The target was a TetR/AcrR family transcriptional regulator from Actinomycetes.

Target sequence: MGKRDWLDAGLAVLAEDGARALTVERLCADLGLTKGSFYHHFRGMAGYQADLLDHFETEYTGRYITETERHDAPAADKLARLADLVLAAQDADNAVEIALRAWAMQDPQVYRVQQRVDRRRVEYLESLLGDIAADGSEIWPLARLLYLALVGAQQVVPPLPAAEIADLYALVLRLAIRKEN

Starting nanobody binder, numbered sequentially along its chain: EVQLVESGGGLVQPGGSLTLSCAASGFTSPPNYMAWYRQAPGKKRELVAGIFYAGFTLYMDSVKGRFTISRDNAKNSVYLQMNSLRAEDTAVYYCATYVVDYDGSFIRPSLTDLWGQGTLVTVSS

Modelled complex:
Amino acid sequence: MGKRDWLDAGLAVLAEDGARALTVERLCADLGLTKGSFYHHFRGMAGYQADLLDHFETEYTGRYITETERHDAPAADKLARLADLVLAAQDADNAVEIALRAWAMQDPQVYRVQQRVDRRRVEYLESLLGDIAADGSEIWPLARLLYLALVGAQQVVPPLPAAEIADLYALVLRLAIRKEN
Amino acid sequence: EVQLVESGGGLVQPGGSLTLSCAASGFTSPPNYMAWYRQAPGKKRELVAGIFYAGFTLYMDSVKGRFTISRDNAKNSVYLQMNSLRAEDTAVYYCATYVVDYDGSFIRPSLTDLWGQGTLVTVSS
Repeated sequence: MGKRDWLDAGLAVLAEDGARALTVERLCADLGLTKGSFYHHFRGMAGYQADLLDHFETEYTGRYITETERHDAPAADKLARLADLVLAAQDADNAVEIALRAWAMQDPQVYRVQQRVDRRRVEYLESLLGDIAADGSEIWPLARLLYLALVGAQQVVPPLPAAEIADLYALVLRLAIRKEN
Repeated sequence: EVQLVESGGGLVQPGGSLTLSCAASGFTSPPNYMAWYRQAPGKKRELVAGIFYAGFTLYMDSVKGRFTISRDNAKNSVYLQMNSLRAEDTAVYYCATYVVDYDGSFIRPSLTDLWGQGTLVTVSS
């Protein structure tokens, strides 16, 4: 299927050179394909942008949740799985996350998608922590801490390596599960 | 290439103790999270205990205070010390982890589960 190849190329362009580089001409050059082939799949750049944002949410949020939920497992096991997926992606894929968040500050459609993605990710973390945390009143703050640690690690210059993010995760999990003693 | 090998199962009397071992081999880096699961006949496999590379541990409620999970990162080994064993602890015990795979581009990581063959623990008088 050719449509996915165009969408993957768009994420790569964002990661390498940011949203200003995202043009039909650049995508054609990177893929070795024609503008006719592009318009076969997409209704101009506006249609492409809508599909690219859906692709981002699917691949960087939906798929991670699906992978984590693939097996019937306790929430603690799922949280560990999710953390390892996120950490594995950090050195390879955080450029997409950084570029998309920067683009959201300049484009209302991207902003709404980033806002939805942020909410969906925090809500999933809350659902896992609801089965783990000793104190239910702390579920919301702990889910926020986990998510903000990732966002912050991506946004500092240079971004934190995966090993340092893992240390932050370990601290937050300690707060969640050792409260009773 | 990568594999988990359990050992230490056997027959033990109620109130007794047993230590299970799991050796992880073929890994480029030590797994971050390793766990023991168990499956009694006719029941679903359930998490018993988990341990992170940094040493944090998780336990199911029915084994808290009786079981201790530990790991030796230099040997890539995980242990389950089982004390005060009860008949309901009778099960096949599995060491488990997962490997993170990339889809050839490092864009979309995924998980592949890895299980040992299991070791039988029987608690009987």

All structures and binding effects were computed rather than measured, and may not hold in an experiment.

## Candidate 1: positions 108 and 111

The starting design, the initial reference, received two CDR3 replacements: R to D at position 108 and L to V at position 111. R108 had formed salt bridges with target D8 and E59, and L111 had rested against target R81 and L85. The pair was expected to hurt binding greatly, and no reliable pose emerged. Aspartate was plausibly repelled by the acidic target residues, although the shorter valine may also have contributed.

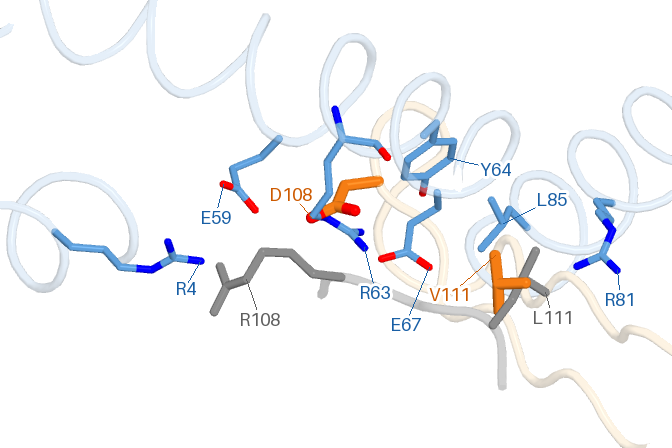
R to D at position 108 and L to V at position 111, overlaid on the reference pose near target E59, R63, R81 and L85, with old side chains gray, new ones orange and target residues blue. The close-ups each come from a single predicted structure, whose polar contacts are dashed; a bond that most other predictions lack is treated as absent in the text.

## Candidate 2: positions 106 and 113

F to Y at position 106 was combined with D to E at position 113. F106 had only grazed target D93, whereas D113 had a hydrogen bond to target H71 and a salt bridge with R81. The candidate was inferior by the score and could not be placed with confidence. Position 113, the more engaged of the two, seemed the likelier cause.

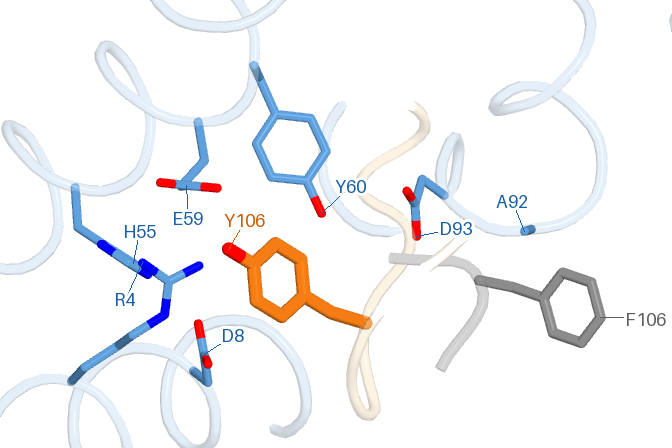
F to Y at position 106, overlaid on the reference pose near target A92 and D93.

## Candidate 3: positions 109 and 111

The replacements were P to N at position 109 and L to F at position 111. P109 had lain against target Y64, L85 and A89, with L111 sharing L85. A large loss of binding was predicted, and the pose was uncertain. Either polarity at 109 or bulk at 111 could have disturbed this largely hydrophobic patch.

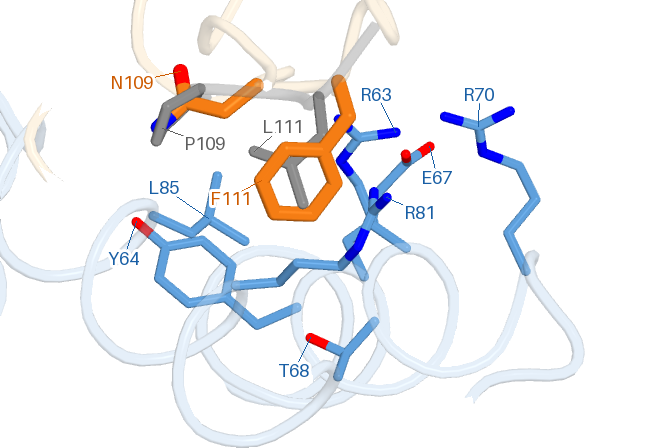
P to N at position 109 and L to F at position 111, with target Y64, E67, R81 and L85.

## Candidate 4: position 109

P to R at position 109 was tested alone. Besides its hydrophobic contacts, the proline had made a backbone hydrogen bond to target R63. By the score, this candidate was far inferior. No dependable pose was obtained, but a long, charged side chain probably fitted poorly between target Y64 and L85, close to the positive R63.

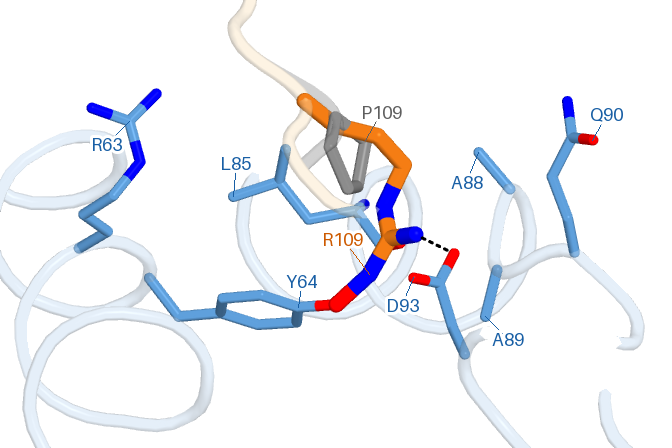
P to R at position 109, with target R63, Y64, L85 and A89.

## Candidate 5: position 98

Y to W at position 98 altered a CDR3 residue that had contacted target R81 and D84, with hydrogen bonds to D84 and the A80 backbone. The replacement was expected to help greatly, and this candidate became the reference. W98 kept a hydrogen bond to D84 and lay across A80, R81 and D84. The broader indole ring apparently more than repaid the lost backbone bond.

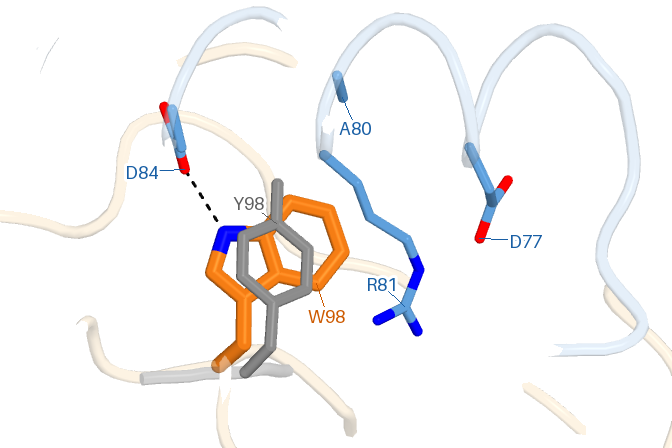
Y to W at position 98, with target D77, A80, R81 and D84.

## Candidate 6: positions 32 and 109

N to I at position 32, in CDR1, accompanied P to E at position 109. N32 had scarcely reached target D84, while P109 had touched target Y64, L85, A88 and A89. The result was far inferior by the score, with no trustworthy pose. Together with candidate 4, it suggested that position 109 tolerated neither charge, although the isoleucine's share was unknown.

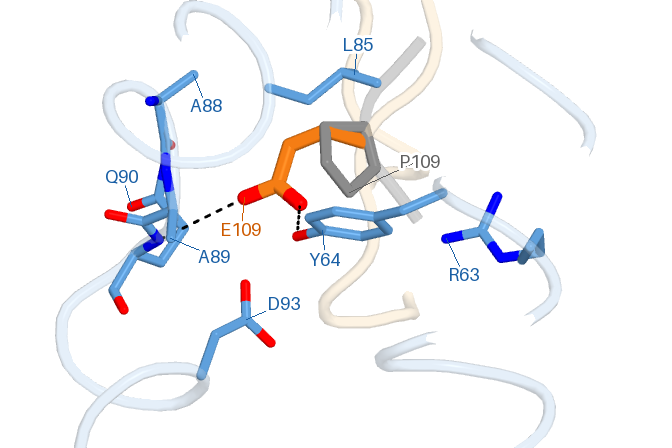
P to E at position 109, with target Y64, L85, A88 and A89.

## Candidate 7: position 113

D to E at position 113 was now made alone, lengthening the side chain that had linked target H71 and R81. It was expected to hurt binding. E113 retained the R81 salt bridge and still touched H71, but lost the hydrogen bond to it. The extra methylene probably left the carboxylate unable to serve both partners.

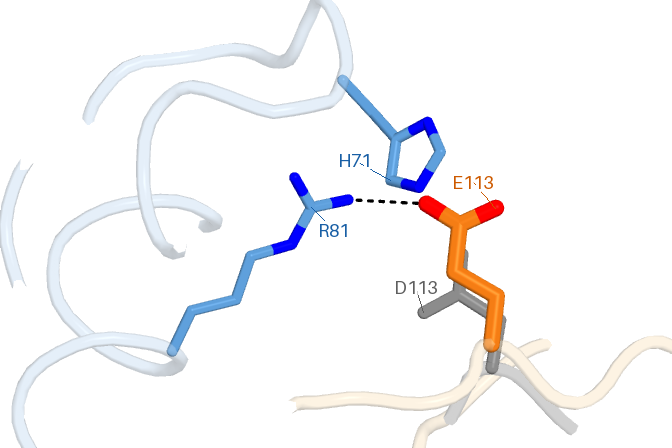
D to E at position 113, with target H71 and R81.

## Candidate 8: positions 111 and 113

L to A at position 111 was paired with D to E at position 113. Both original residues had met target R81, with L111 also covering L85 and D113 engaging H71. The score placed this candidate far below the reference, and its pose was unresolved. The penalty exceeded that of E113 alone, suggesting that alanine was too small to supply the leucine's packing.

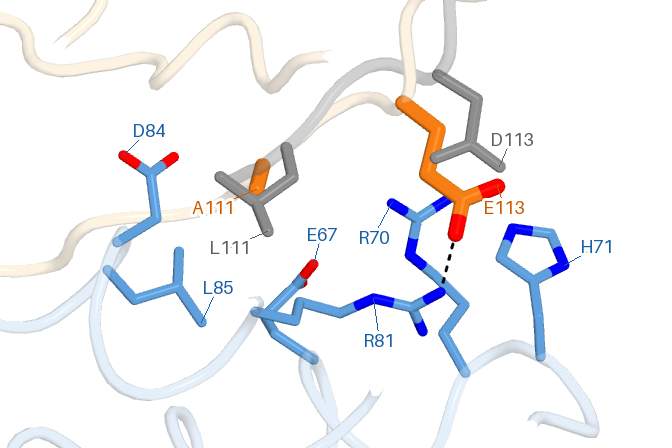
L to A at position 111 and D to E at position 113, with target H71, R81 and L85.

## Candidate 9: positions 33 and 111

This candidate carried Y to H at position 33 and L to Y at position 111. Y33 had hydrogen-bonded to target D77 and touched A80, and the L111 backbone had bonded to target E67 and R70. The combination was inferior by the score. H33 bonded to target D84 instead, while Y111 exchanged the leucine's hydrogen bonds for ones to the backbone of target R81 and L82. Binder F52 and L58 lost contact with target L173 and I177, respectively, so the new bonds may have come at the cost of a shifted fit.

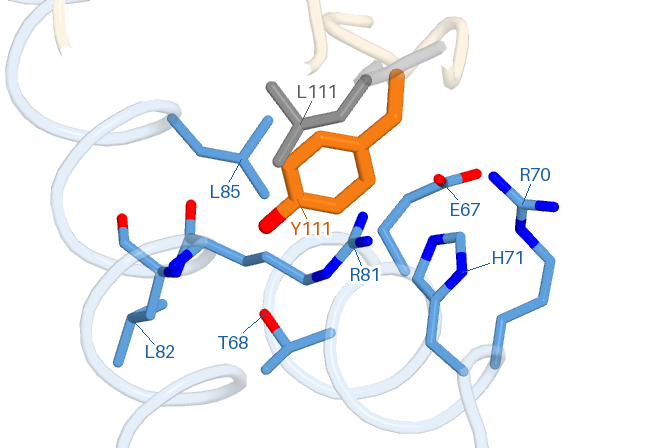
L to Y at position 111, with target E67, H71, R81, L82 and L85.

## Candidate 10: positions 56 and 106

F to I at position 56, in CDR2, was made with F to S at position 106. F56 had touched target A170 and R174, and F106 target A92. The pair was expected to help, and both replacements entered the reference. I56 added target L173 and I177 to the earlier contacts, while S106 had no persistent partner. The branched aliphatic chain plausibly fitted this helix face better than a flat ring, but its effect was not isolated.

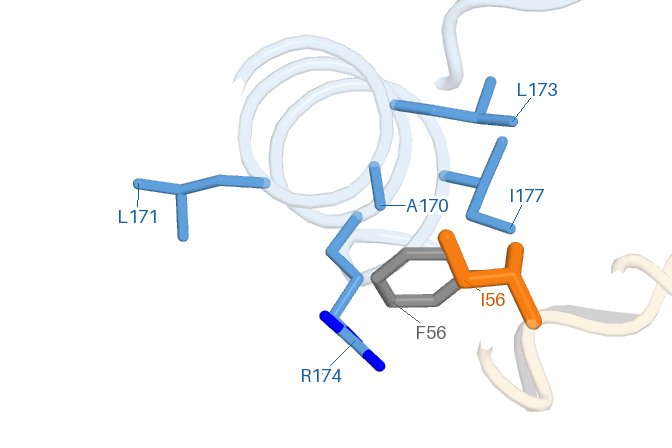
F to I at position 56, with target A170, L173, R174 and I177.

## Candidate 11: positions 98 and 111

W to F at position 98 was combined with L to Y at position 111. W98 had hydrogen-bonded to target D84, and both residues had leaned on target R81. This candidate proved far inferior by the score. F98 kept the packing partners but could not form the hydrogen bond. Y111 gained a bond to R81, while binder D113 ceased to rest against target H71. The missing donor and crowding by tyrosine were both possible causes.

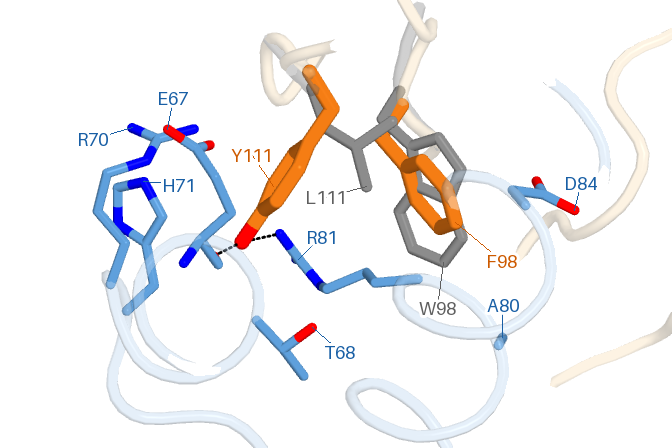
W to F at position 98 and L to Y at position 111, with target E67, H71, R81 and D84.

## Candidate 12: positions 56 and 58

CDR2 received I to L at position 56 and L to D at position 58. I56 had spanned target A170, L173, R174 and I177, and L58 had touched target A76 and I177. Together the replacements were expected to hurt. L56 retained only I177 and D58 only A76, and binder Y33 lost its hydrogen bond to target D77. Reduced packing and a charge beside nonpolar residues were the likely costs.

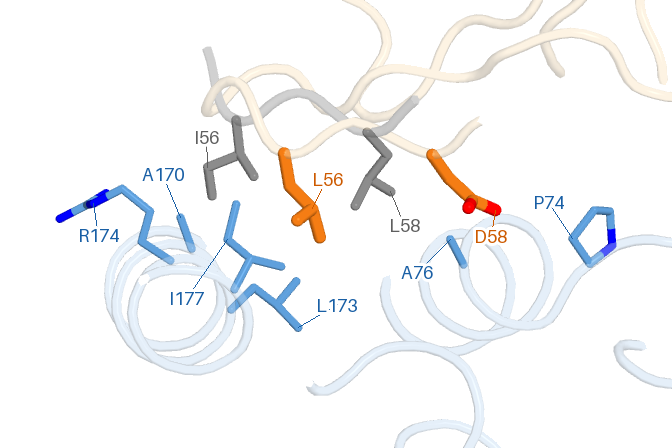
I to L at position 56 and L to D at position 58, with target A76, A170, L173 and I177.

## Candidate 13: position 109

P to N at position 109 was made alone, removing a ring that had touched target L85, A88 and A89. The score was essentially unchanged, and the reference kept its proline. N109 gave up that packing but made a backbone hydrogen bond to target R63. Binder S106 gained contacts with target Q90 and D93, and binder I107 with E59, perhaps offsetting losses here and elsewhere. Proline thus appeared dispensable, which cast suspicion on F111 in candidate 3, albeit in a different background.

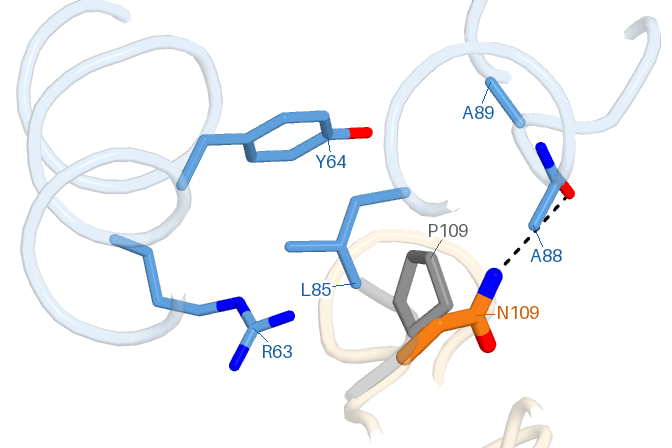
P to N at position 109, with target R63, L85, A88 and A89.

## Candidate 14: positions 56 and 105

I to L at position 56 was paired with S to W at position 105. I56 had lain along the target helix from A170 to I177, and S105 had brushed target R4. By the score, the pair was inferior. W105 found no lasting contact, L56 again missed A170, and binder Y33 disengaged from target D77. Leucine's branching may have suited the helix less well, though it was never tested alone.

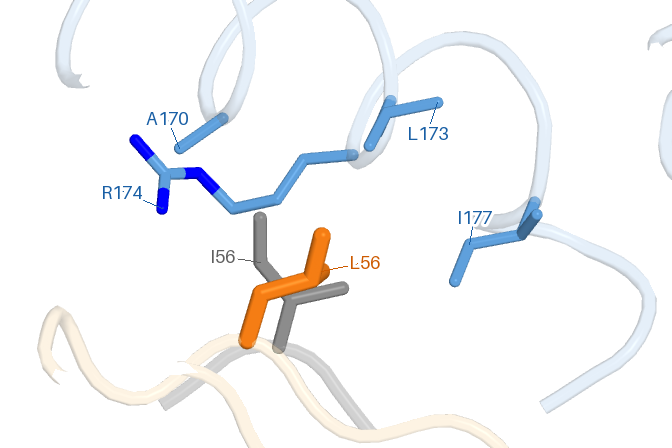
I to L at position 56, with target A170, L173, R174 and I177.

## Candidate 15: positions 111 and 113

The replacements were L to I at position 111 and D to G at position 113. The original residues had jointly engaged target E67, R70, H71, R81 and L85. The change was expected to hurt severely, and the binder could not be positioned reliably. Glycine removed the carboxylate that had paired with R81 and may have loosened the loop, while isoleucine's different shape could have added to the loss.

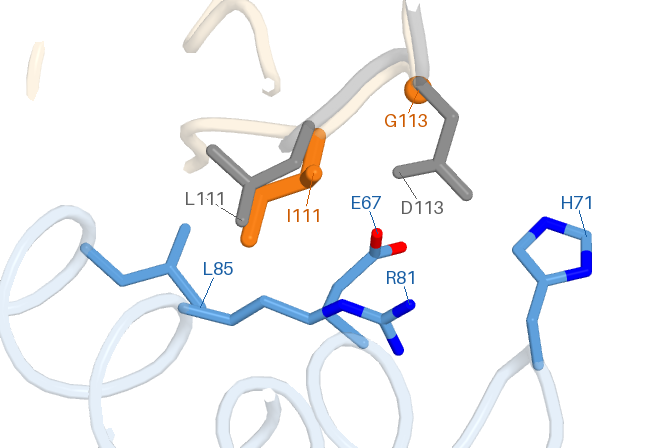
L to I at position 111 and D to G at position 113, with target E67, H71, R81 and L85.

## Candidate 16: positions 57 and 108

T to A at position 57 accompanied R to K at position 108. T57 had made marginal contact with target I177, and R108 had touched target R63 and formed a salt bridge with E59. The candidate was superior by the score and became the reference. K108 lay against target E59, Y60, R63 and Y64, with a hydrogen bond to Y60 and a salt bridge now to D93. A57 remained peripheral, so the slimmer lysine's fit was a plausible explanation, although the two effects were not separated.

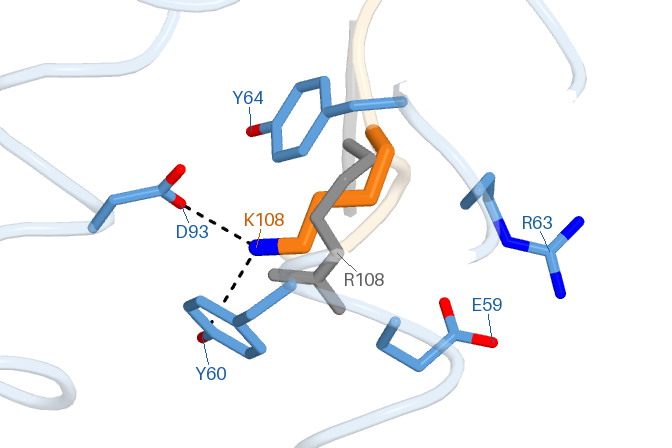
R to K at position 108, with target E59, Y60, R63, Y64 and D93.

## Candidate 17: positions 57 and 100

A to L at position 57 was made with V to K at position 100. A57 had hardly touched target I177, and V100 had rested on target D84. A large drop in binding was predicted. L57 stayed marginal, and K100 touched target A88 without forming a salt bridge to D84. Binder Y102 lost target A88 and A89, and binder K64 approached the like-charged target K179. The long lysine may have displaced Y102 and shifted the binder.

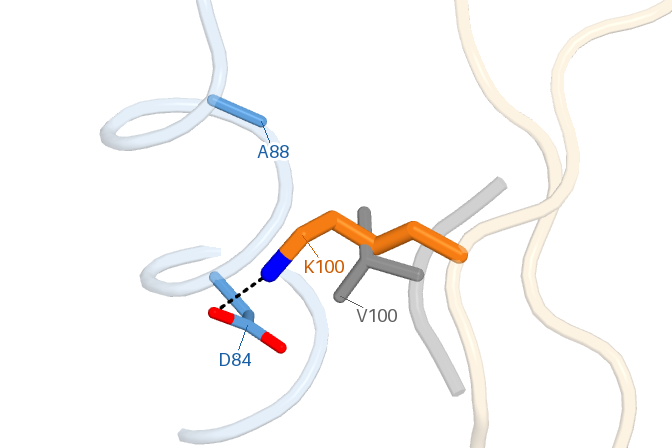
V to K at position 100, with target D84 and A88.

## Candidate 18: positions 56 and 58

I to N at position 56 was combined with L to N at position 58. I56 had contacted target A170, L173 and R174, and L58 target A76 and I177. This pair was far inferior by the score. N56 touched R174 and I177 and N58 only A76, while binder Y33 lost its hydrogen bond to target D77. Polar amides probably made poor partners for this mostly nonpolar surface.

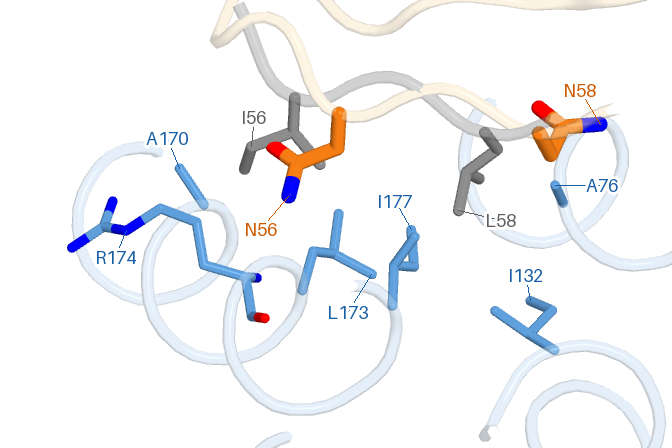
I to N at position 56 and L to N at position 58, with target A76, L173, R174 and I177.

## Final design and target preferences

Candidate 16 was the best overall, far superior to the start by the score, and had a confidently predicted interface. It carried five replacements: F to I at position 56, T to A at position 57, Y to W at position 98, F to S at position 106 and R to K at position 108.

Final sequence: EVQLVESGGGLVQPGGSLTLSCAASGFTSPPNYMAWYRQAPGKKRELVAGIFYAGIALYMDSVKGRFTISRDNAKNSVYLQMNSLRAEDTAVYYCATWVVDYDGSSIKPSLTDLWGQGTLVTVSS

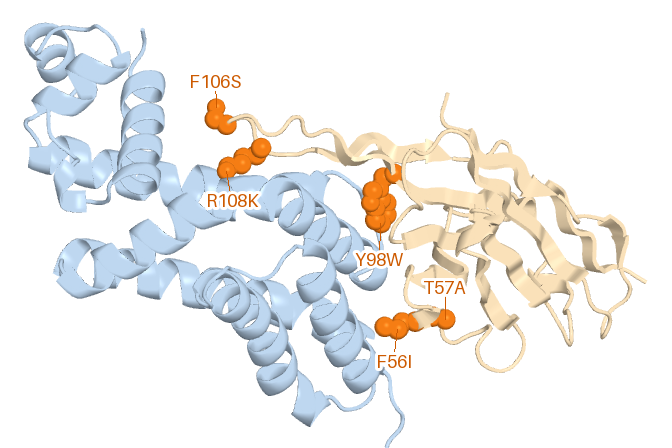
The final complex, with the target pale blue, the binder pale orange and side chains that differ from the start as orange spheres.

The predictions favored a binder whose CDR3 closely matched the target's helices. Single replacements supported tryptophan at 98, offering a broad ring and a hydrogen bond to target D84, and aspartate over glutamate at 113, linking target H71 and R81. Paired replacements pointed less firmly to leucine at 111 against target R81 and L85, compact valine at 100, and lysine at 108 near target E59 and D93. Outside CDR3, they favored aliphatic I56 and L58 on the surface formed by target A76, L173 and I177, with Y33 bonded to target D77.

Position 109 accepted proline or asparagine, and position 106 did not appear to need an aromatic ring. The choices to avoid, according to the predictions and often on paired evidence only, were charged side chains at 109, an acid at 108, lysine at 100, polar residues at 56 and 58, and smaller or aromatic residues at 111.